Engineer: Which surface does this nanobody cover on its target, a bacterial DUF86 domain-containing protein?

The target sequence is MNRDKVYIEHIIECIEKVEEMSLEGKGAFLDNYKVRDVILRNLQVMAESTQRISQDMKESNPNVKWSQISGFRNVLVHEYMGLDMELVWAVIENDIPILKKTIKNISKKL

The starting nanobody is QVQLVESGGGLVQVGGSLRLSCVVSGSVDDLRSVGWYRQAPGKRREMVADINNRGTTYYAGSVKGRFTISRDNAKKTSYLQMNNVKPEDTGVYYCRLLGLASYWGQGTQVTVSS

Predicted complex (target, then binder):
């Protein structure tokens, strides 16, 4: 129902914060814990929000990699002390722009 | 059903060179970041170098200036050129696709002898 719209909007907000904070580059992400913590928090909230999206919405949008995002959320939560920051940065550079575009297209159809 | 296969490992003398290859196969034509990692005996696996889908590279300090990572997208292959190798470069070298889902190769042994 319209709950999906709320979660879609939250996902977009989280992505935009991640992009804003990542403008300082990979070095800031690796070396500045304040930048890193904001990015990691927003990535976790983004991934958790995708888990709240209804099954009907997910089935209607199979081009979004819903299960991979759930797997990524588990990496963020379970590997907190040994988190592979190079993996996280690769997700920010390569996957986040694609996800943002796809999620915004879904939002426009709501 | 993405697979990564490393090759090119072997015995190399101190100061010598070796070129490792990682061929990616599978059902998707993904442009992804590729990382090379290594694990020395008794040590944790560590990142050595990575290259993103635009060709931007990053190197661990211990290999910077000696190793070069590259990619050939037409062949779905990443290369790690190891020059001026040192005994501490001995270990099993793994390639990895980095992303929301990540995938590892089986590893290839590099042994640096004097």
């Amino acid at each position: 129902m319209n709950r999906d719209k709320v979660y879609i909007e939250h996902i977009i907000e989280c992505i935009e914060k991640v992009e804003e904070m990542s403008l300082e580059g990979k070095g800031a992400f690796l070396d500045n814990y304040k930048v890193r913590d904001v990015i990691l928090r927003n990535l976790q909230v983004m991934a958790e929000s995708t888990q709240r999206i209804s099954q009907d919405m997910k089935e209607s949008n199979p081009n979004v990699k819903w299960s991979q995002i759930s797997g990524f959320r588990n990496v963020l939560v379970h590997e907190y002390m040994g988190l592979d920051m190079e993996l996280v940065w690769a997700v920010i550079e390569n996957d986040i722009p694609i996800l943002k575009k796809t999620i915004k297209n879904i939002s426009k159809k709501l | 059903q993405v697979q990564l296969v490393e090759s090119g490992g072997g015995l190399v003398q101190v100061g010598g060179s070796l070129r490792l290859s990682c061929v990616v196969s599978g059902s998707v034509d993904d442009l992804r970041s590729v990382g090379w990692y290594r694990q020395a005996p008794g040590k944790r696996r560590e990142m050595v170098a990575d290259i993103n889908n635009r060709g931007t590279t990053y190197y661990a300090g211990s290999v910077k200036g000696r190793f070069t990572i590259s990619r050939d997208n037409a062949k779905k292959t990443s290369y790690l050129q190891m020059n001026n190798v040192k005994p501490e470069d001995t270990g099993v070298y793994y390639c990895r696709l980095l992303g929301l889902a990540s995938y590892w190769g089986q590893g290839t042994q590099v042994t640096v002898s004097s």

Analyst: A mostly helical face, where hydrophobic side chains such as Ile69, Phe72 and Val91 lie near the acidic Asp84, Glu86, Glu93 and Asp95. Numbering is sequential along each chain, without an antibody scheme. All structures and binding effects here are computed, not measured.

Engineer: The binder's Ser33, in CDR1, hydrogen-bonds to the target's Asn94. Does threonine in place of Ser33 impair binding?

Analyst: No, it improves predicted binding and is kept. Threonine retains the bond and also packs against the target's Ala90, probably through its extra methyl group.

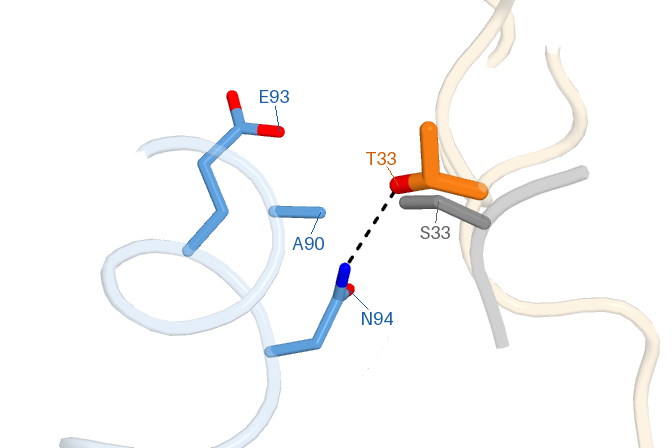
Threonine in place of Ser33 near Ala90, Glu93 and Asn94, with the old side chain gray, the new one orange and target residues blue. Throughout, dashed lines are the polar contacts of just the one model drawn; the description keeps to bonds found in a majority of the models.

Engineer: In CDR3, Leu100 touches the target's Gln68, Ile69, Phe72, Val91 and Asp95, with a backbone hydrogen bond to Asp95. Is the mutant with tryptophan in place of Leu100 a stronger binder than the best design so far?

Analyst: Yes, it is predicted to be stronger, and it carries forward. Tryptophan preserves those contacts and reaches the target's Met46, Lys65 and Leu99. Its broad ring seems to fill a largely hydrophobic pocket more completely.

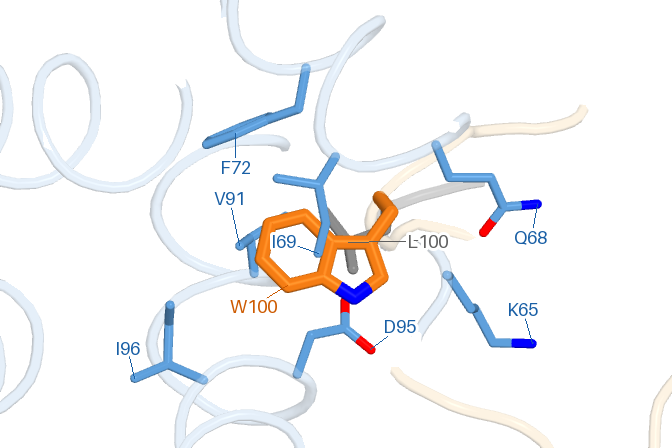
Tryptophan in place of Leu100, with target residues including Ile69, Phe72 and Val91.

Engineer: Asp50 in CDR2 forms a salt bridge with the target's Lys26, while Leu98 in CDR3 rests on Glu86, Leu87 and Ala90. Is threonine in place of Asp50, with methionine in place of Leu98, an upgrade?

Analyst: Yes, a predicted upgrade, and both stay. Methionine covers the same patch, while threonine only grazes the target's Lys26 and Glu86. Removing a negative charge near Glu86 may outweigh the lost bridge, but neither change is isolated.

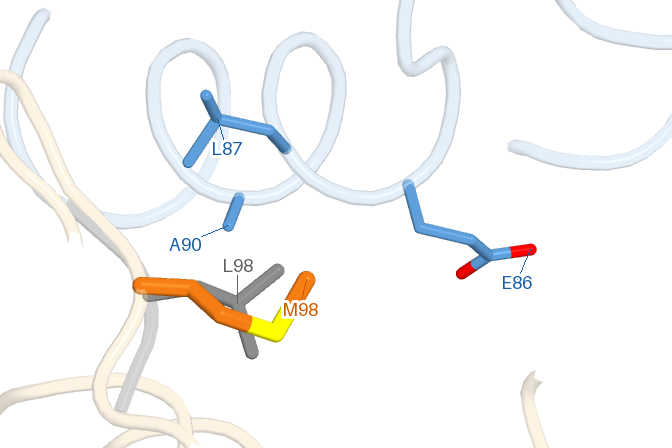
Methionine in place of Leu98, beside the target's Glu86, Leu87 and Ala90.

Engineer: Consider serine in place of Thr33, glycine in place of Arg54, tyrosine in place of Met98 and leucine in place of Trp100. Arg54 in CDR2 brushes the target's Glu93; the others make the contacts just described. Is binding worse or better?

Analyst: Far worse in the prediction, so none is kept. Tyrosine covers methionine's patch and glycine has no steady partner. Serine loses the target's Ala90 and leucine much of the pocket. Undoing those earlier gains probably contributes.

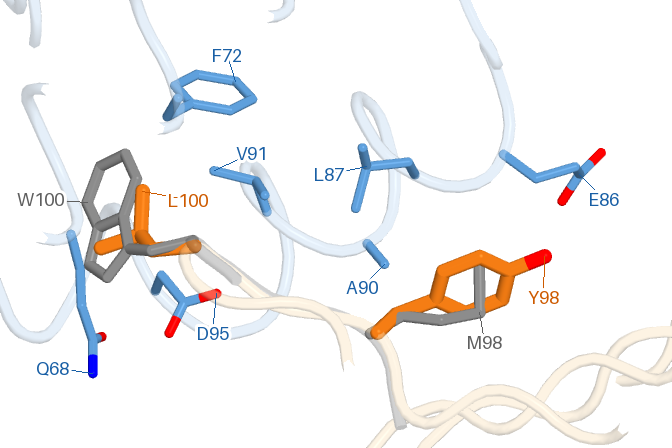
Leucine in place of Trp100 and tyrosine in place of Met98, with target residues including Phe72, Leu87 and Val91.

Engineer: Arg32 in CDR1 grazes the target's Asn94, and Tyr58 in CDR2 leans on Lys26. In CDR3, Arg96 forms a salt bridge with Asp84 and touches Leu87, while Ala101 meets Gln68. Does it impair binding to put glycine in place of Arg32, asparagine in place of Tyr58, valine in place of Arg96 and lysine in place of Ala101?

Analyst: No, predicted binding improves, and all four join the best design so far. Asn58 hydrogen-bonds to the target's Glu86, Gly32 and Lys101 keep their predecessors' partners, and Val96 has no steady contact. The binder's Thr33 gains a hydrogen bond to Glu93, and its framework Tyr37 one to Asp84. Those may offset the lost bridge, though no single change can take the credit.

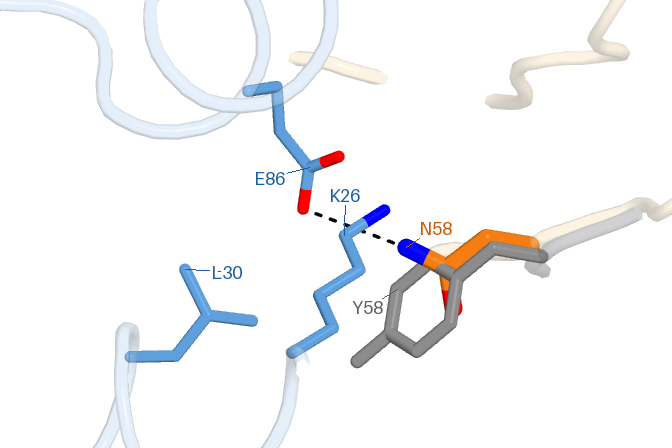
Asparagine in place of Tyr58, near the target's Lys26, Leu30 and Glu86.

Engineer: Take aspartate in place of Gly32, phenylalanine in place of both Thr50 and Asn58, and isoleucine in place of Ser102 in CDR3. Asn58 bonds to the target's Glu86, while the others skim Asn94, Lys26, Glu86 and Leu87. Is this mutant stronger?

Analyst: No, it is predicted to be far weaker and is dropped. No reliable bound arrangement emerges, so contacts cannot explain it. Crowding by the rings near the target's Glu86 is only a guess.

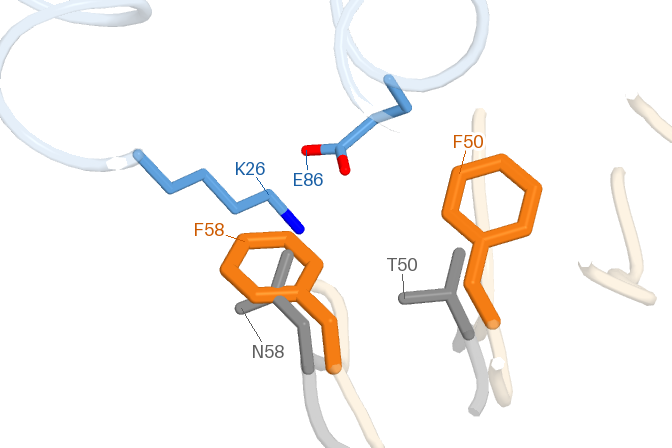
Phenylalanine in place of Asn58 and Thr50, with the target's Lys26 and Glu86.

Engineer: Asn53 in CDR2 hardly reaches the target's Asn94. Is histidine in place of Asn53 an upgrade?

Analyst: No, more of a sidegrade in the prediction, so asparagine stays. Histidine hydrogen-bonds to Asn94, but the binder's Thr33 loses its bond to Glu93, perhaps an even trade.

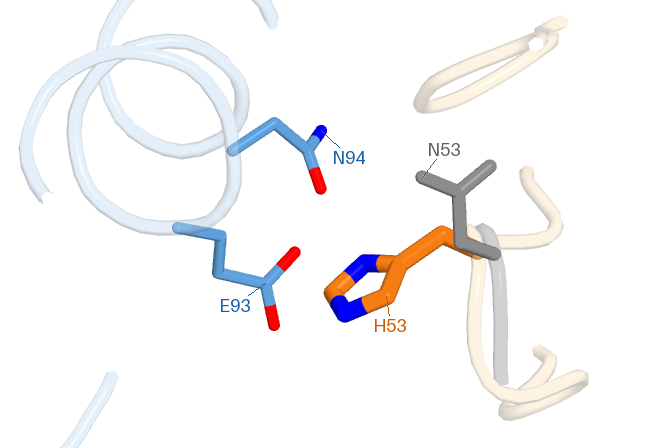
Histidine in place of Asn53, beside the target's Glu93 and Asn94.

Engineer: Lys101 lies against the target's Gln68. Is binding worse or better with alanine in place of Lys101?

Analyst: Neither; predicted binding is about unchanged, and lysine remains. Alanine still touches Gln68, suggesting that lysine's length and charge add little. The binder's Thr33 and Asn58 also lose their hydrogen bonds without apparent cost.

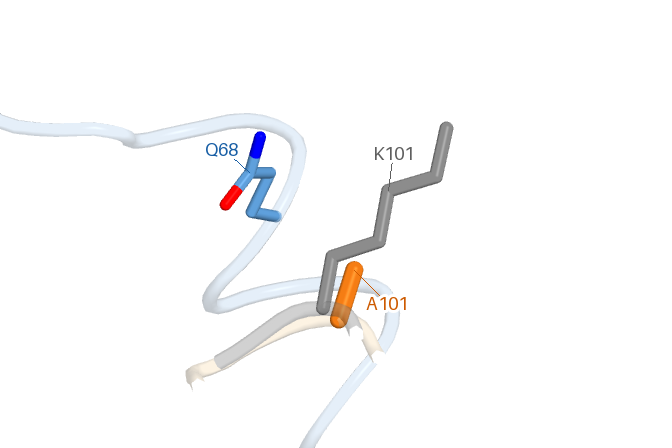
Alanine in place of Lys101, next to the target's Gln68.

Engineer: Thr33 packs against the target's Ala90 and bonds to Glu93 and Asn94. Does leucine in place of Thr33 impair binding?

Analyst: Yes, predicted binding is impaired, so threonine stays. Leucine still touches Ala90 but has no hydroxyl to offer. Since the previous mutant tolerates losing those bonds, greasy bulk beside polar residues may matter too.

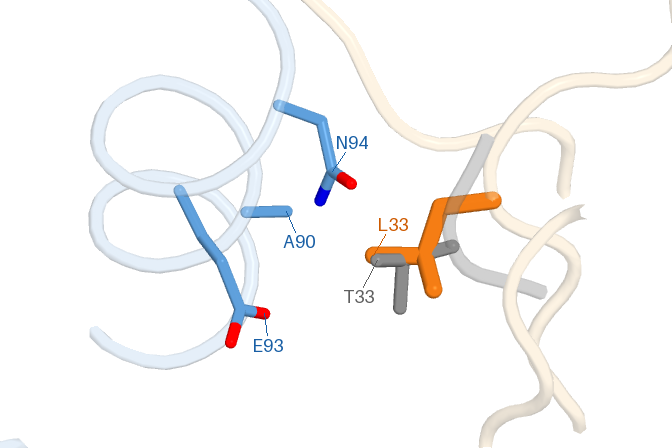
Leucine in place of Thr33, with the target's Ala90, Glu93 and Asn94.

Engineer: Gly99 in CDR3 makes only faint contact with the target's Val91 and Asp95. Is the mutant with phenylalanine in place of Gly99 stronger?

Analyst: No, it is predicted to be weaker and is set aside. The ring packs against the target's Lys65 and Asp95, but the binder's Lys101 leaves Gln68. The loop may need glycine's small size or backbone freedom.

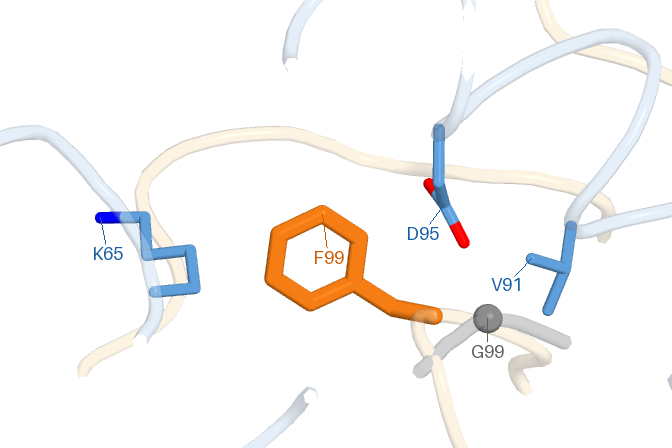
Phenylalanine in place of Gly99, near the target's Lys65, Val91 and Asp95.

Engineer: Asn52 in CDR2 packs on and hydrogen-bonds to the target's Glu93, and Trp100 fills the pocket. Is lysine in place of Asn52, with methionine in place of Trp100, an upgrade?

Analyst: No, a large predicted downgrade, and both are discarded. Lysine forms a salt bridge with Glu93, but methionine misses the target's Met46, Lys65, Gln68, Ile96 and Leu99. The emptier pocket is a likely cause, though lysine may share the blame.

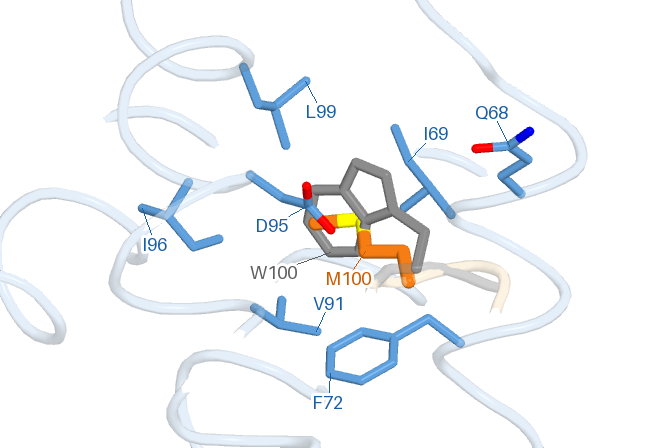
Methionine in place of Trp100, with target residues including Ile69, Phe72 and Leu99.

Engineer: From the same pocket contacts, is binding worse or better with tyrosine alone in place of Trp100?

Analyst: Worse, as modelled, so tryptophan stays. Tyrosine keeps the backbone bond to the target's Asp95 but falls short of Met46, Ile96 and Leu99. An aromatic ring apparently needs tryptophan's size to reach that hydrophobic lining.

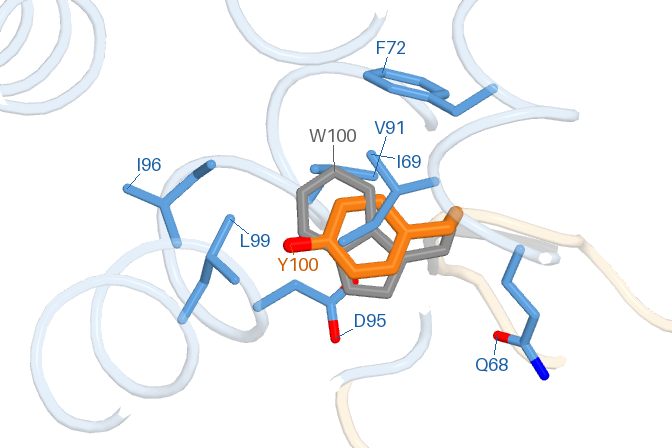
Tyrosine in place of Trp100, with target residues including Phe72, Ile96 and Leu99.

Engineer: Gly32 skims the target's Asn94, and Asn52 bonds to Glu93. Does proline in place of Gly32, with tyrosine in place of Asn52, impair binding?

Analyst: Yes, severely in the prediction, and neither is kept. Proline has no steady partner, and tyrosine touches Glu93 without bonding. The binder's Trp100 also loses its backbone bond to Asp95, so rigidity or bulk may be shifting the fit.

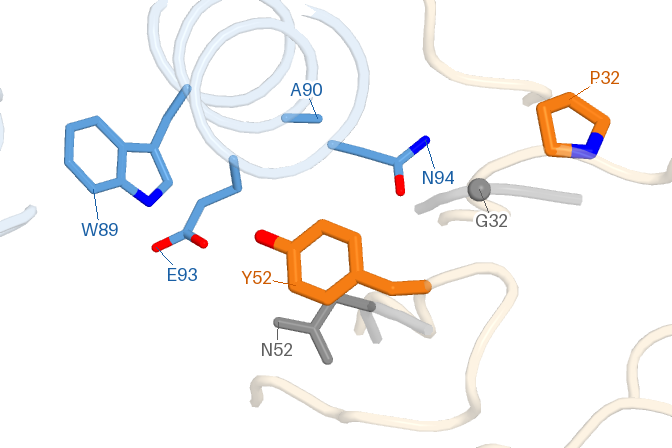
Tyrosine in place of Asn52 and proline in place of Gly32, near the target's Trp89, Ala90, Glu93 and Asn94.

Engineer: Consider aspartate in place of Thr50, tyrosine in place of Asn58, leucine in place of Trp100 and serine in place of Lys101. The old residues respectively graze the target's Lys26 and Glu86, bond to Glu86, fill the pocket and touch Gln68. Is this mutant stronger?

Analyst: No, it is predicted to be much weaker and is dropped. Aspartate regains the bridge to the target's Lys26 but sits near the like-charged Glu86. Tyrosine packs on Lys26, Leu30 and Glu86, and serine keeps Gln68. Leucine again underfills the pocket, probably part of the loss.

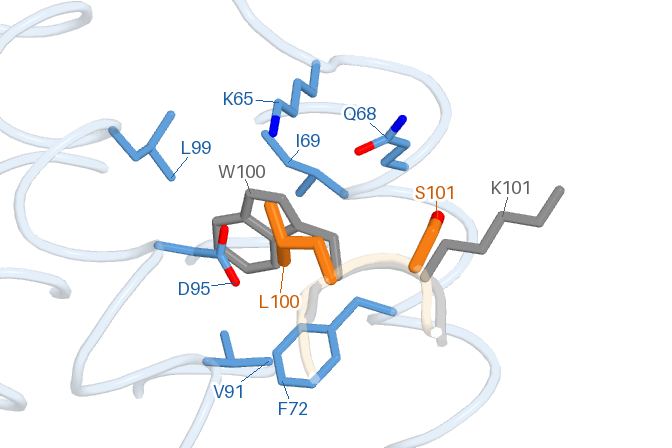
Leucine in place of Trp100 and serine in place of Lys101, with target residues including Gln68, Phe72 and Val91.

Engineer: Thr33 holds the target's Ala90, Glu93 and Asn94, Asn58 bonds to Glu86, Gly99 skims Val91 and Asp95, and Ser102 brushes Leu87. Is it an upgrade to put serine in place of Thr33, histidine in place of Asn58, asparagine in place of Gly99 and glycine in place of Ser102?

Analyst: No, a steep predicted downgrade, so none stays. Serine keeps only the bond to the target's Asn94, and the other three make glancing contacts. Losing threonine's methyl and glycine's freedom at position 99 could both contribute.

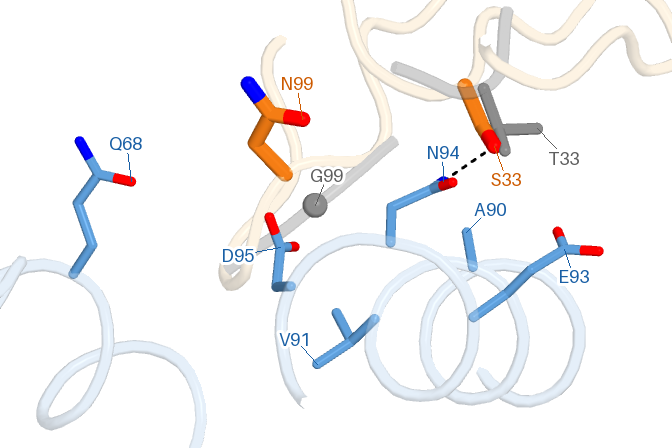
Serine in place of Thr33 and asparagine in place of Gly99, with target residues including Ala90, Asn94 and Asp95.

Engineer: Given Asn52's bond to the target's Glu93, is binding worse or better with proline in place of Asn52?

Analyst: Neither; the prediction is about level, and asparagine remains. Proline makes no steady contact, so that bond looks dispensable. Compact residues may suit this position, although the bulkier lysine and tyrosine appear only alongside other changes.

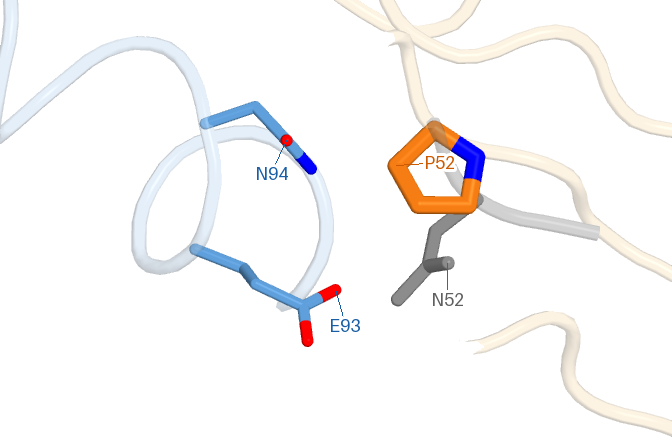
Proline in place of Asn52, near the target's Glu93 and Asn94.

Engineer: Gly99 lies lightly against the target's Val91 and Asp95. Does proline in place of Gly99 impair binding?

Analyst: Yes, predicted binding is badly impaired, and glycine stays. There is no trustworthy complex to inspect, but proline restricts the backbone and may distort the loop carrying the binder's Trp100.

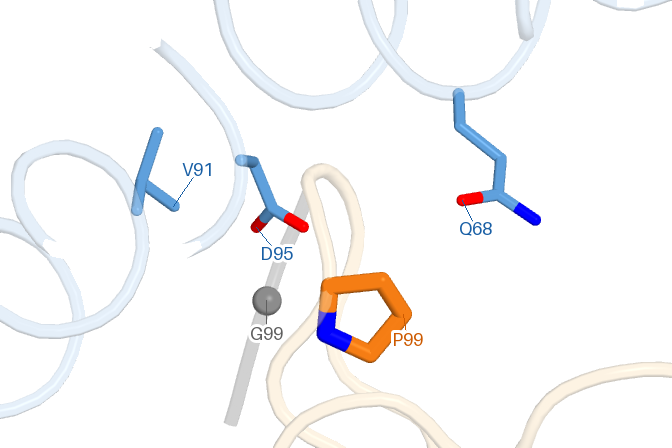
Proline in place of Gly99, with the target's Gln68, Val91 and Asp95.

Engineer: Met98 rests on the target's Glu86 and Leu87, and Gly99 skims Val91 and Asp95. Is the mutant with phenylalanine in place of both Met98 and Gly99 stronger?

Analyst: No, it is predicted to be far weaker and is discarded. Phe98 adds the target's Ala90 and Phe99 meets Lys65 and Asp95, while the binder's Tyr37 and Lys101 lose packing. The drop exceeds that with Phe99 alone, suggesting adjacent rings crowd the loop.

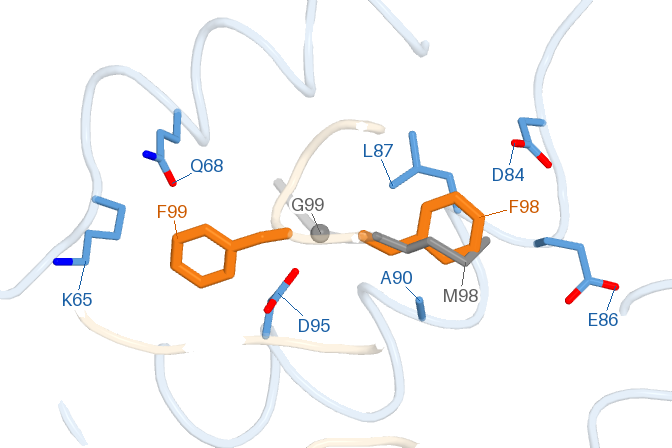
Phenylalanine in place of Met98 and Gly99, with target residues including Lys65, Leu87 and Asp95.

Engineer: Which design comes out best overall?

Analyst: The one carrying Gly32, Thr33, Thr50, Asn58, Val96, Met98, Trp100 and Lys101. It is predicted to bind far better than the start, with a confidently modelled interface.

Its sequence is QVQLVESGGGLVQVGGSLRLSCVVSGSVDDLGTVGWYRQAPGKRREMVATINNRGTTNYAGSVKGRFTISRDNAKKTSYLQMNNVKPEDTGVYYCVLMGWKSYWGQGTQVTVSS

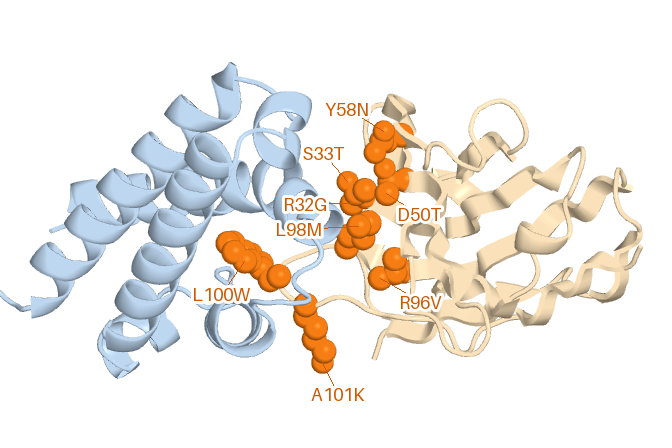
The final complex, with the target pale blue, the binder pale orange and side chains that differ from the start as orange spheres.

Engineer: What does this target want from a binder?

Analyst: The predictions favor tryptophan at binder position 100, filling the pocket around the target's Ile69, Phe72 and Val91 while its backbone bonds to Asp95. They favor glycine beside it at 99, and threonine at 33, small and polar with a methyl for Ala90.

Around that core, the binder's Met98 covers Glu86 and Leu87, Met47 and Asn58 meet Glu86, Tyr37 bonds to Asp84, and Tyr103 bonds to Gln68, though their separate contributions are unresolved. Positions 52, 53 and 101 each tolerate an alternative, and the starting salt bridges from 50 and 96 appear expendable.

The predictions argue against smaller residues at 100, leucine at 33, and bulk or proline at 99, and more tentatively against aromatic rings at 50, 52, 58 and 98.